Student: The target is large ribosomal subunit protein uL14, from unclassified Mycoplasmatales.

Target sequence: MFQNESRLLVVDNSGAKELLVIRCLGGSNRKFSRIGDRVIATVKKAKPHGNTEKGEIVMALIIASKKGLCRPNSSFINFSKNCAILIRKEERRKKDKGQPFRPIGTVISVPVLREFKEWGYGEKFFEKVNDLVWI

Starting minibinder: SEDEAYYNLYLFAVAVYEGDIEKVLEMLEKLKGPLGRRLIVRFLKQRFSSPEFVQEMMKTPERRAFMKSLIKALKEKGLLDKVLQ

Structure prediction before any mutation:
């Protein structure tokens, strides 16, 4: 029995609609996906004729969660749904710095927390995403 | 590590989708440990039980040749019987 069987709404234009998490990367004992976690997931719903098919295994980045995040100034931000975007590993040149993953889509339909810049998902990571809104 | 095994499963699944037998063989070697073998079996068992997947893989000579090579590789790794259970 997997403890990481959470459902995620896909909020990019990659072709997937809904994911089932099979592994949260970053630790063997994690029970819960958090905002900023990368996950391995299966596609449970997909758009017709999209680039992603039901039953495929994909990598995703958690963009939003119902549990949310508490910021240092004691403000709290949470979301109505658990949301993710699809990412893929890009081939890197030796002089490239940072993590090798990039969004598959070009549109993200929710605002992205500015904390992602601190977590290594800054402007370069999102360079192909149009009209990104930071919050 | 477990994270490495799940990442390699992802790469394996992409290779199967693309029909890239060279990458499939590479990933089978990287997934030869006990966790990797379990993940491959679970994934392929799910895929081979899907009529839609089987129909797609039988459509073209290239897809059929890929499936032949995949089945041969699974037999050589001792995984074929478990996948077909």
């Amino acid at each position: 029995m997997f403890q990481n069987e959470s459902r995620l709404l896909v909020v990019d234009n990659s072709g997937a609609k809904e994911l089932l998490v099979i592994r949260c990367l970053g630790g063997s004992n994690r029970k819960f996906s958090r905002i900023g976690d990368r996950v391995i997931a299966t596609v449970k719903k997909a758009k017709p004729h999209g680039n992603t098919e039901k039953g495929e295994i994909v990598m995703a980045l958690i963009i939003a969660s119902k549990k949310g995040l508490c910021r240092p100034n004691s403000s709290f931000i949470n979301f109505s749904k658990n949301c993710a975007i699809l990412i893929r590993k890009e081939e890197r040149r030796k002089k490239d710095k940072g993590q090798p993953f990039r969004p598959i889509g070009t549109v993200i339909s929710v605002p992205v927390l500015r904390e992602f810049k601190e977590w290594g998902y800054g402007e370069k990571f999102f360079e192909k995403v149009n009209d990104l809104v930071w919050i | 590590s477990e994270d490495e095994a799940y990442y390699n499963l992802y790469l394996f699944a992409v290779a199967v989708y693309e029909g890239d037998i060279e990458k499939v063989l590479e990933m089978l070697e990287k997934l030869k440990g006990p966790l990797g073998r379990r993940l491959i079996v679970r994934f392929l068992k799910q895929r081979f039980s899907s009529p839609e997947f089987v129909q797609e893989m039988m459509k073209t000579p290239e897809r059929r040749a890929f499936m032949k090579s995949l089945i041969k590789a699974l037999k050589e790794k001792g995984l074929l019987d478990k996948v077909l259970q």

Tutor: Every structure and outcome here is computed, with none measured by experiment.

Student: In the first trial, is the binder substitution R47Q predicted to strengthen or weaken the complex?

Tutor: Strengthen it, so this variant becomes the parent sequence. The starting binder cannot be placed reliably on the target, whereas the variant can, with Q47 on helix 3 just grazing target G55. So faint a contact does not explain the gain.

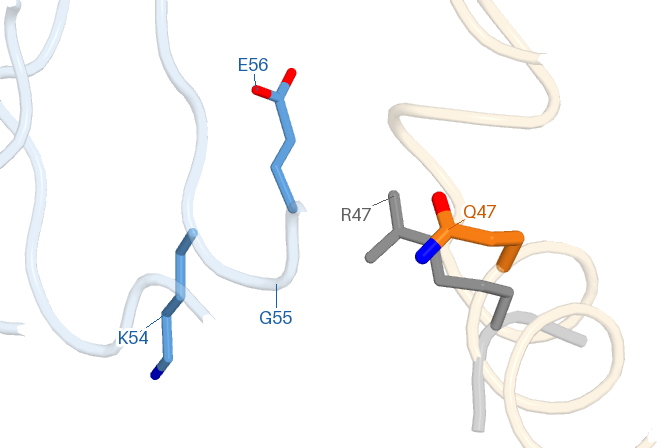
R47Q is shown with target K54, G55 and E56, with the old side chain gray, the new one orange and target residues blue. Here and below, any dashes link polar atoms that lie close in one sampled model; the text goes by what most predictions agree on, which may be fewer bonds.

Student: What does Y17R do to predicted affinity?

Tutor: Raises it, and R17 is carried forward. On helix 1, Y17 rests against target E56 and hydrogen-bonds to the backbone of target I57. Arginine gives up that bond but keeps the packing and adds a salt bridge to E56. Its positive charge probably suits this acidic neighbor.

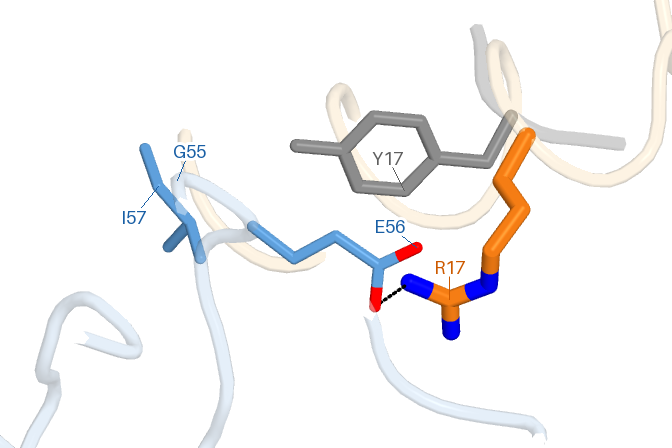
Y17R is shown with target G55, E56 and I57.

Student: Is Y6H+Y10F+R17A expected to keep, gain or lose binding?

Tutor: Likely to lose a great deal. In the parent sequence, Y6 lies against target I22 and R23, Y10 covers target I40, I57, V58 and M59, and R17 pairs with target E56. The variant shrinks a ring, removes a hydroxyl and drops a charge, all on helix 1, and has no dependable placement. No single substitution can be blamed.

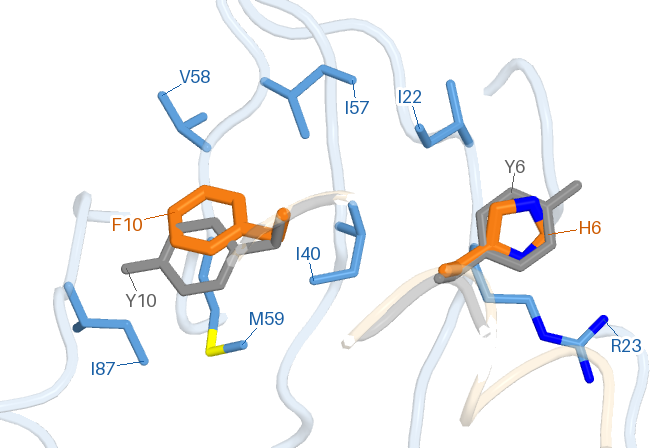
Y10F and Y6H are overlaid on the earlier pose, near target I22, R23, I40 and M59.

Student: How does E18Y compare with the parent sequence?

Tutor: It probably underperforms, so E18 stays. Neither glutamate nor tyrosine at this helix 1 position makes a lasting contact with the target, leaving the decline unexplained.

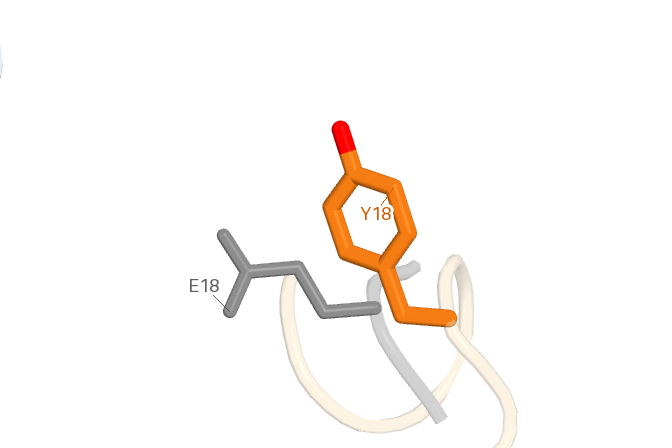
E18Y is shown with no target residue close enough to draw.

Student: Does L9Q strengthen or weaken the modelled complex?

Tutor: Weakens it greatly. L9, on helix 1, sits against target I57, and with glutamine the binding arrangement becomes uncertain. A polar amide is presumably a poor partner for that hydrophobic side chain on a target strand.

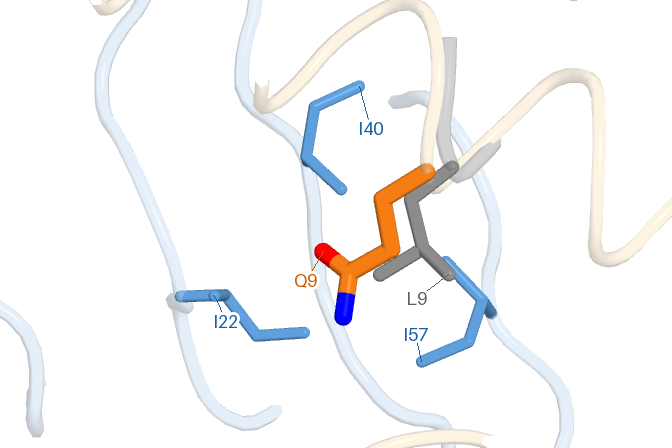
L9Q is shown with target I22, I40 and I57.

Student: What does E2Y+Y10M+F43L do to computed affinity?

Tutor: Reduces it sharply. In the parent sequence, E2 forms a salt bridge with target R23, Y10 covers the hydrophobic patch around target V58, and F43 reaches from helix 3 to target I57. The variant no longer docks convincingly. Losing the charge or either ring could be responsible.

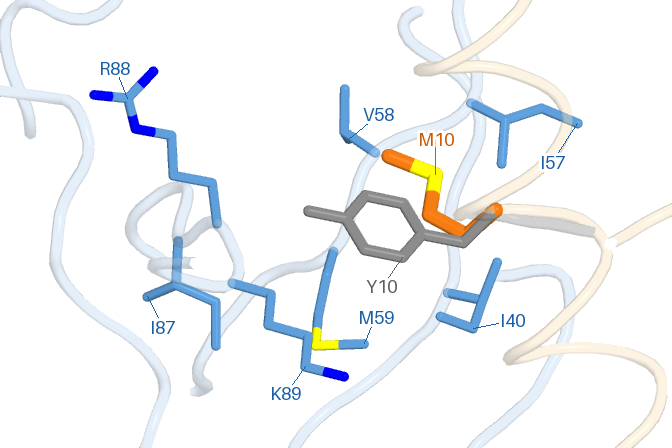
Y10M is overlaid on the earlier pose, near target I40, I57, V58 and M59.

Student: Should I expect L11F+R17M+Q47A to keep, gain or lose binding?

Tutor: Expect a large loss. Binder L11 and Q47 only brush target K89 and G55, respectively, while R17 has its salt bridge to target E56. The variant finds no trustworthy position. Methionine cannot supply that bridge, which may matter, but the trial does not isolate it.

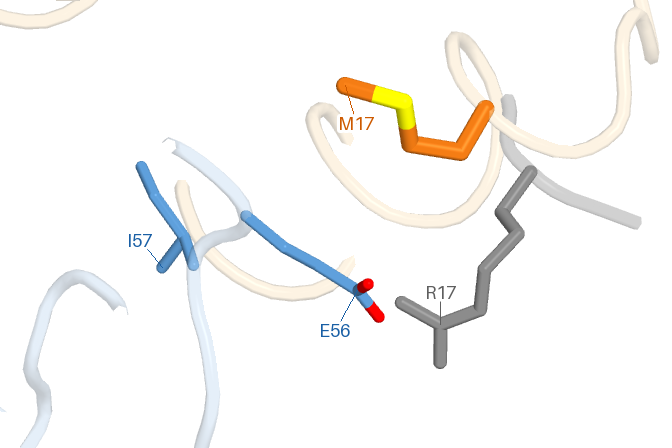
R17M is shown with target E56 and I57.

Student: How does D3Y fare against the parent sequence?

Tutor: It probably does far worse. D3, near the start of helix 1, forms a salt bridge with target R23, touches target L25 and hydrogen-bonds to the backbone of target G26. With tyrosine, the binder's placement is unresolved. A short, acidic side chain seems to fit beside this arginine and loop much better than a bulky, neutral ring.

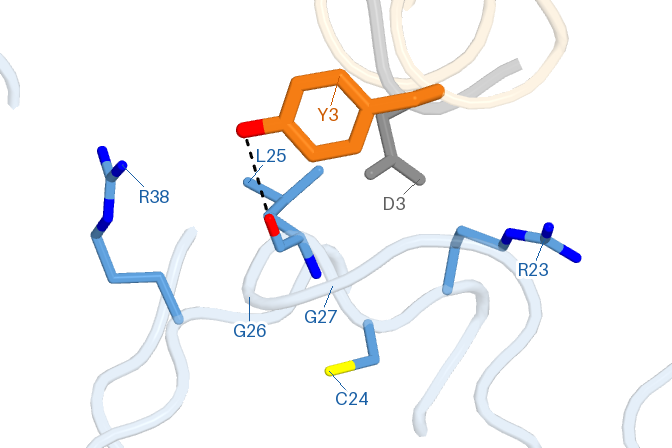
D3Y is shown with target R23, L25, G26 and G27.

Student: Is Y7K predicted to strengthen or weaken the complex?

Tutor: Weaken it severely. The ring of Y7, on helix 1, nestles against target M59 and F101, and the lysine variant has no reliable docking arrangement. Lysine lacks the broad, flat face that likely suits those nonpolar residues.

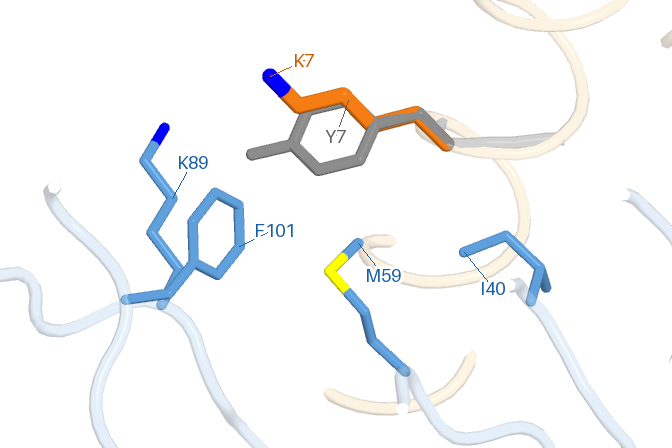
Y7K is overlaid on the earlier pose, near target M59, K89 and F101.

Student: What happens to predicted affinity with Y6N+L11N+R17F?

Tutor: It falls steeply. These substitutions remove the ring lying on target I22 and R23, the leucine skimming target K89 and the charge paired with target E56. The variant cannot be positioned with confidence, and the three effects cannot be separated.

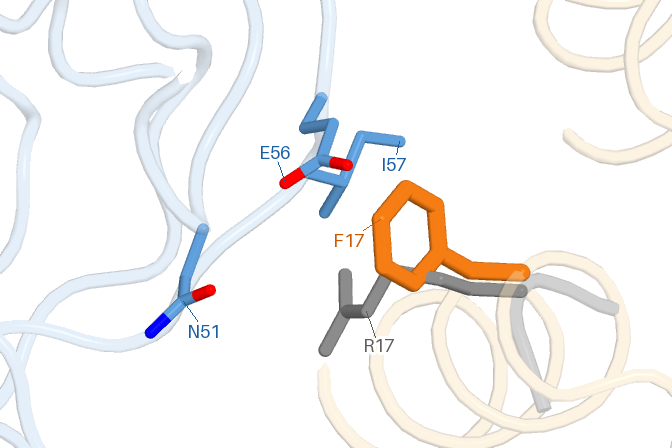
R17F is overlaid on the earlier pose, near target N51, E56 and I57.

Student: Is F43H expected to keep, gain or lose binding?

Tutor: Likely to gain, and H43 joins R17 and Q47 in the parent sequence. Histidine leans on target I57 as phenylalanine does, while binder R17 acquires a hydrogen bond to the backbone of that same I57. The smaller, more polar ring may let the helices settle differently.

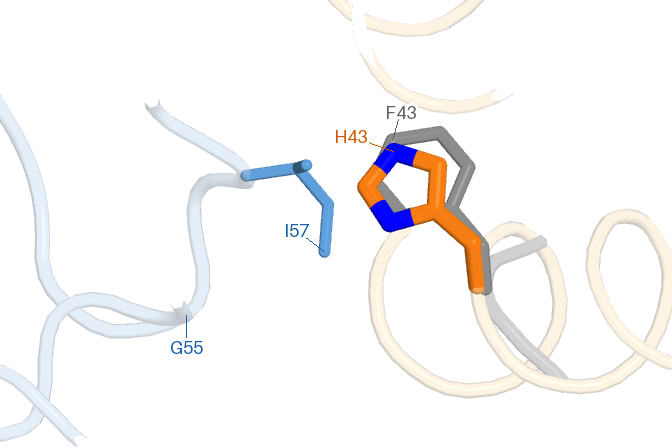
F43H is shown with target G55 and I57.

Student: How does R17H+E52Y compare with that parent sequence?

Tutor: It probably underperforms by a wide margin. R17 has packing and a salt bridge with target E56, plus the backbone bond to target I57, whereas H17 here scarcely reaches target N51 and E56. On helix 4, binder E52 grazes target E53, and Y52 has no persistent partner. The lost arginine contacts are a plausible cause, though E52Y may contribute.

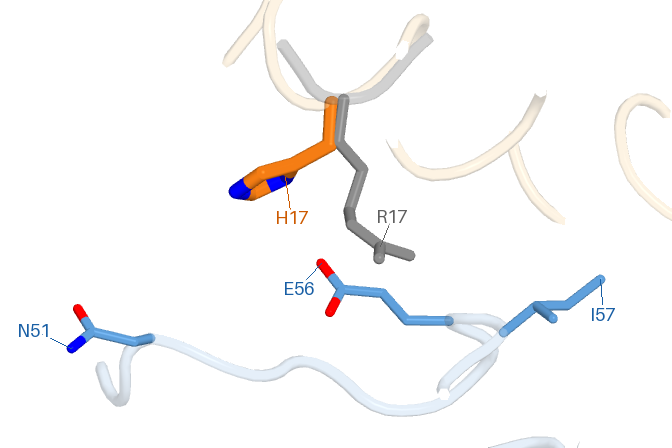
R17H is shown with target N51, E56 and I57.

Student: Does V14D+E18Y+R42D strengthen or weaken the modelled complex?

Tutor: Strengthens it, and all three are kept. None of the old residues engages the target steadily. Now D14 forms a salt bridge with target R88 and Y18 lies against the same arginine, although binder R17 loses its backbone bond to target I57. D42, on helix 3, has no regular partner. Engaging R88 plausibly helps, and since E18Y alone hurts in the earlier trial, its effect may depend on its neighbors.

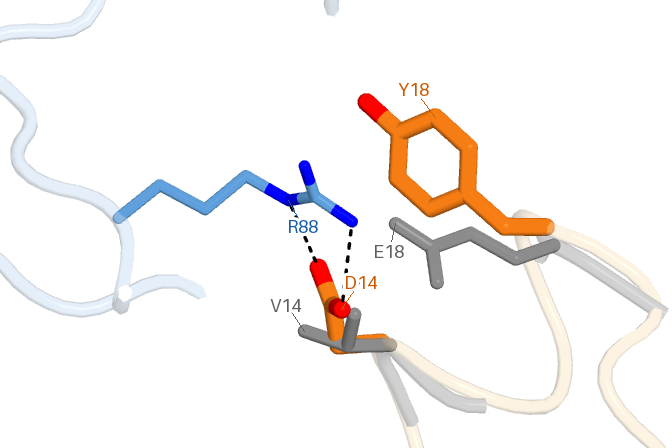
E18Y and V14D are shown with target R88.

Student: What does Y18L do to expected affinity?

Tutor: Reduces it, so Y18 stays. Leucine fails to maintain the contact with target R88, and binder Q46 also stops packing against target G55. In this background tyrosine appears useful, perhaps because its ring offers arginine a broad surface.

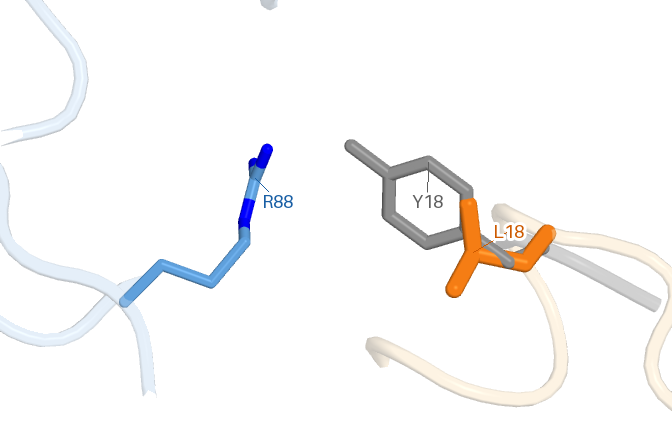
Y18L is shown with target R88.

Student: Is E2Y+Y7W predicted to keep, gain or lose binding?

Tutor: Likely to lose heavily. Y2 still touches target R23 but cannot form the salt bridge of E2. W7 retains target M59 and F101 and reaches target L25, but lacks the hydrogen bond that Y7 now makes to target K89. Binder D3 also loses contact with L25. The larger rings apparently do not compensate for the lost polar interactions.

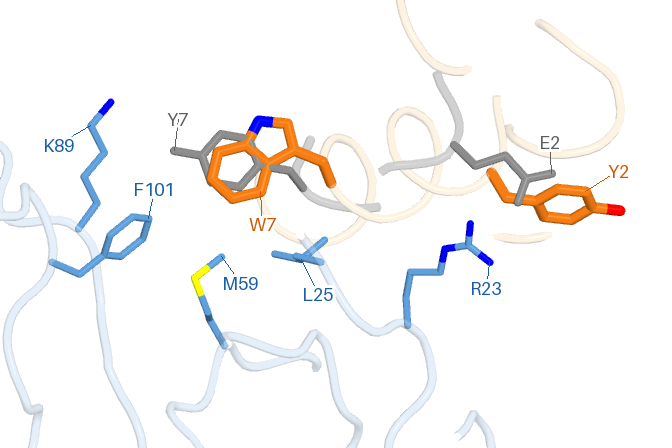
Y7W and E2Y are shown with target R23, L25, M59, K89 and F101.

Student: How does Y6W+L9M+Y10L measure up to the parent sequence?

Tutor: It probably falls far short. In the parent sequence, Y6 meets target I22 and R23, and L9 meets target I57. Y10 covers target I40, V58 and M59 while hydrogen-bonding to the backbone of target K89. The variant has no convincing fit despite its hydrophobic replacements, suggesting that shape or that bond matters too.

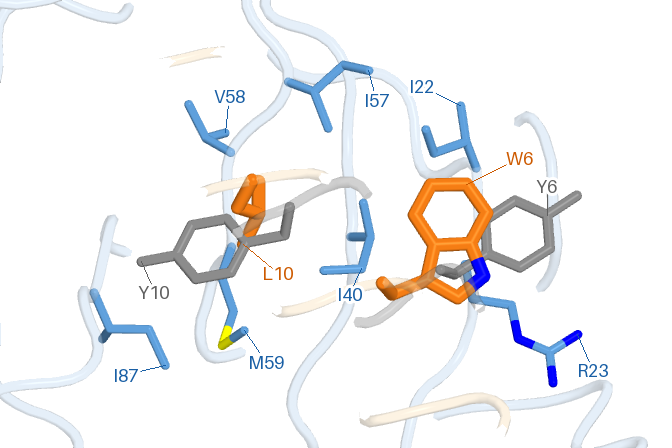
Y10L and Y6W are shown with target I22, R23, I40, V58 and M59.

Student: Is R17H+E56K, both on the binder, predicted to strengthen or weaken the complex?

Tutor: Strengthen it, and both are carried forward. By now R17 merely rests against target E56. H17 keeps that packing and hydrogen-bonds to target N51 and E56, while binder Y18 gains a bond to N51. On helix 4, the binder's own E56 has no steady partner, but K56 lightly touches target E53 and E56, where positive charge may help. Histidine makes no such bonds in R17H+E52Y, so its value seems to depend on context, and neither substitution earns sole credit.

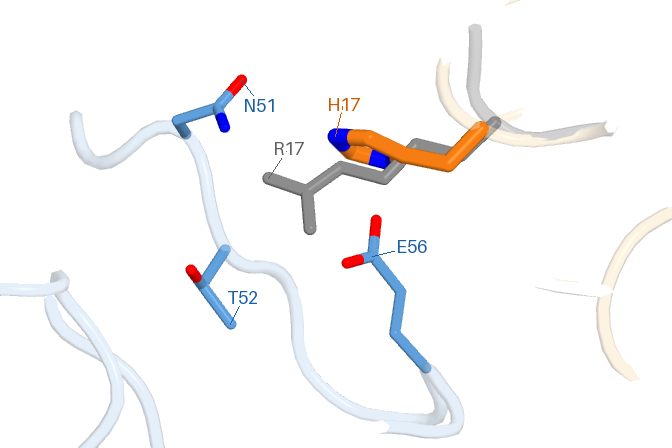
R17H is shown with target N51, T52 and E56.

Student: What does Y6L do to predicted affinity?

Tutor: Reduces it greatly, so Y6 stays. Leucine still contacts target I22 and R23, but binder D3 loses target L25, binder A13 loses target I57, and binder H17 loses its bond to target N51. The tyrosine may help seat the whole of helix 1.

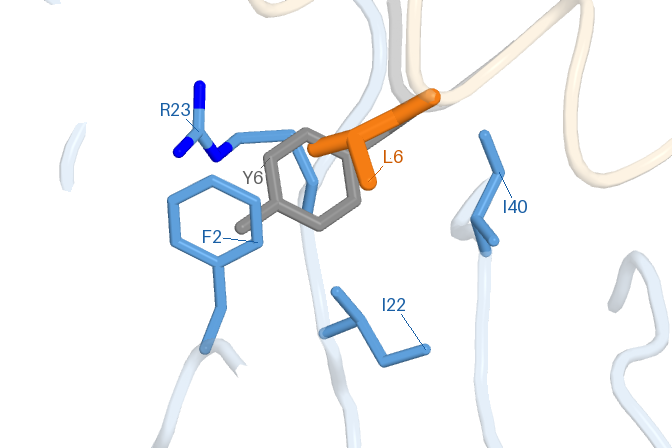
Y6L is shown with target F2, I22, R23 and I40.

Student: Which design is best overall?

Tutor: The one carrying V14D+Y17H+E18Y+R42D+F43H+R47Q+E56K. It is predicted to be far better than the start, with a confidently modelled interface.

Final sequence: SEDEAYYNLYLFADAVHYGDIEKVLEMLEKLKGPLGRRLIVDHLKQQFSSPEFVQKMMKTPERRAFMKSLIKALKEKGLLDKVLQ

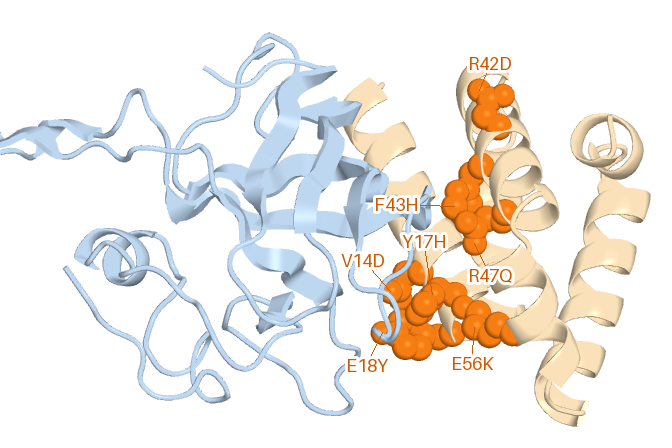
The whole final complex shows the target in pale blue and the binder in pale orange, with side chains that differ from the start as orange spheres.

Student: What does this target want from a binder?

Tutor: The predictions favor an interface carried mainly by helix 1. At one end, acidic E2 and D3 pair with target R23. In the middle, Y6 covers target I22 and R23, Y7 meets target M59 and F101, and Y10 lies on target I40, V58 and M59, with Y7 and Y10 also hydrogen-bonding to target K89. Nonpolar L9 and A13, joined by H43 from helix 3, gather around target I57.

Farther along, they favor acidic D14 together with aromatic Y18 beside target R88, and a polar partner for target E56 at binder position 17: arginine at first, then histidine in the company of K56. Q47 is favored over arginine for unclear reasons, and the separate value of D42 and K56 is unknown.

They argue against a bulky neutral residue at binder position 3, a polar one at 9, and leucine at 6 or 18 or lysine at 7 in place of tyrosine. Replacing E2 or Y10 also looks risky, though that evidence comes only from combined substitutions.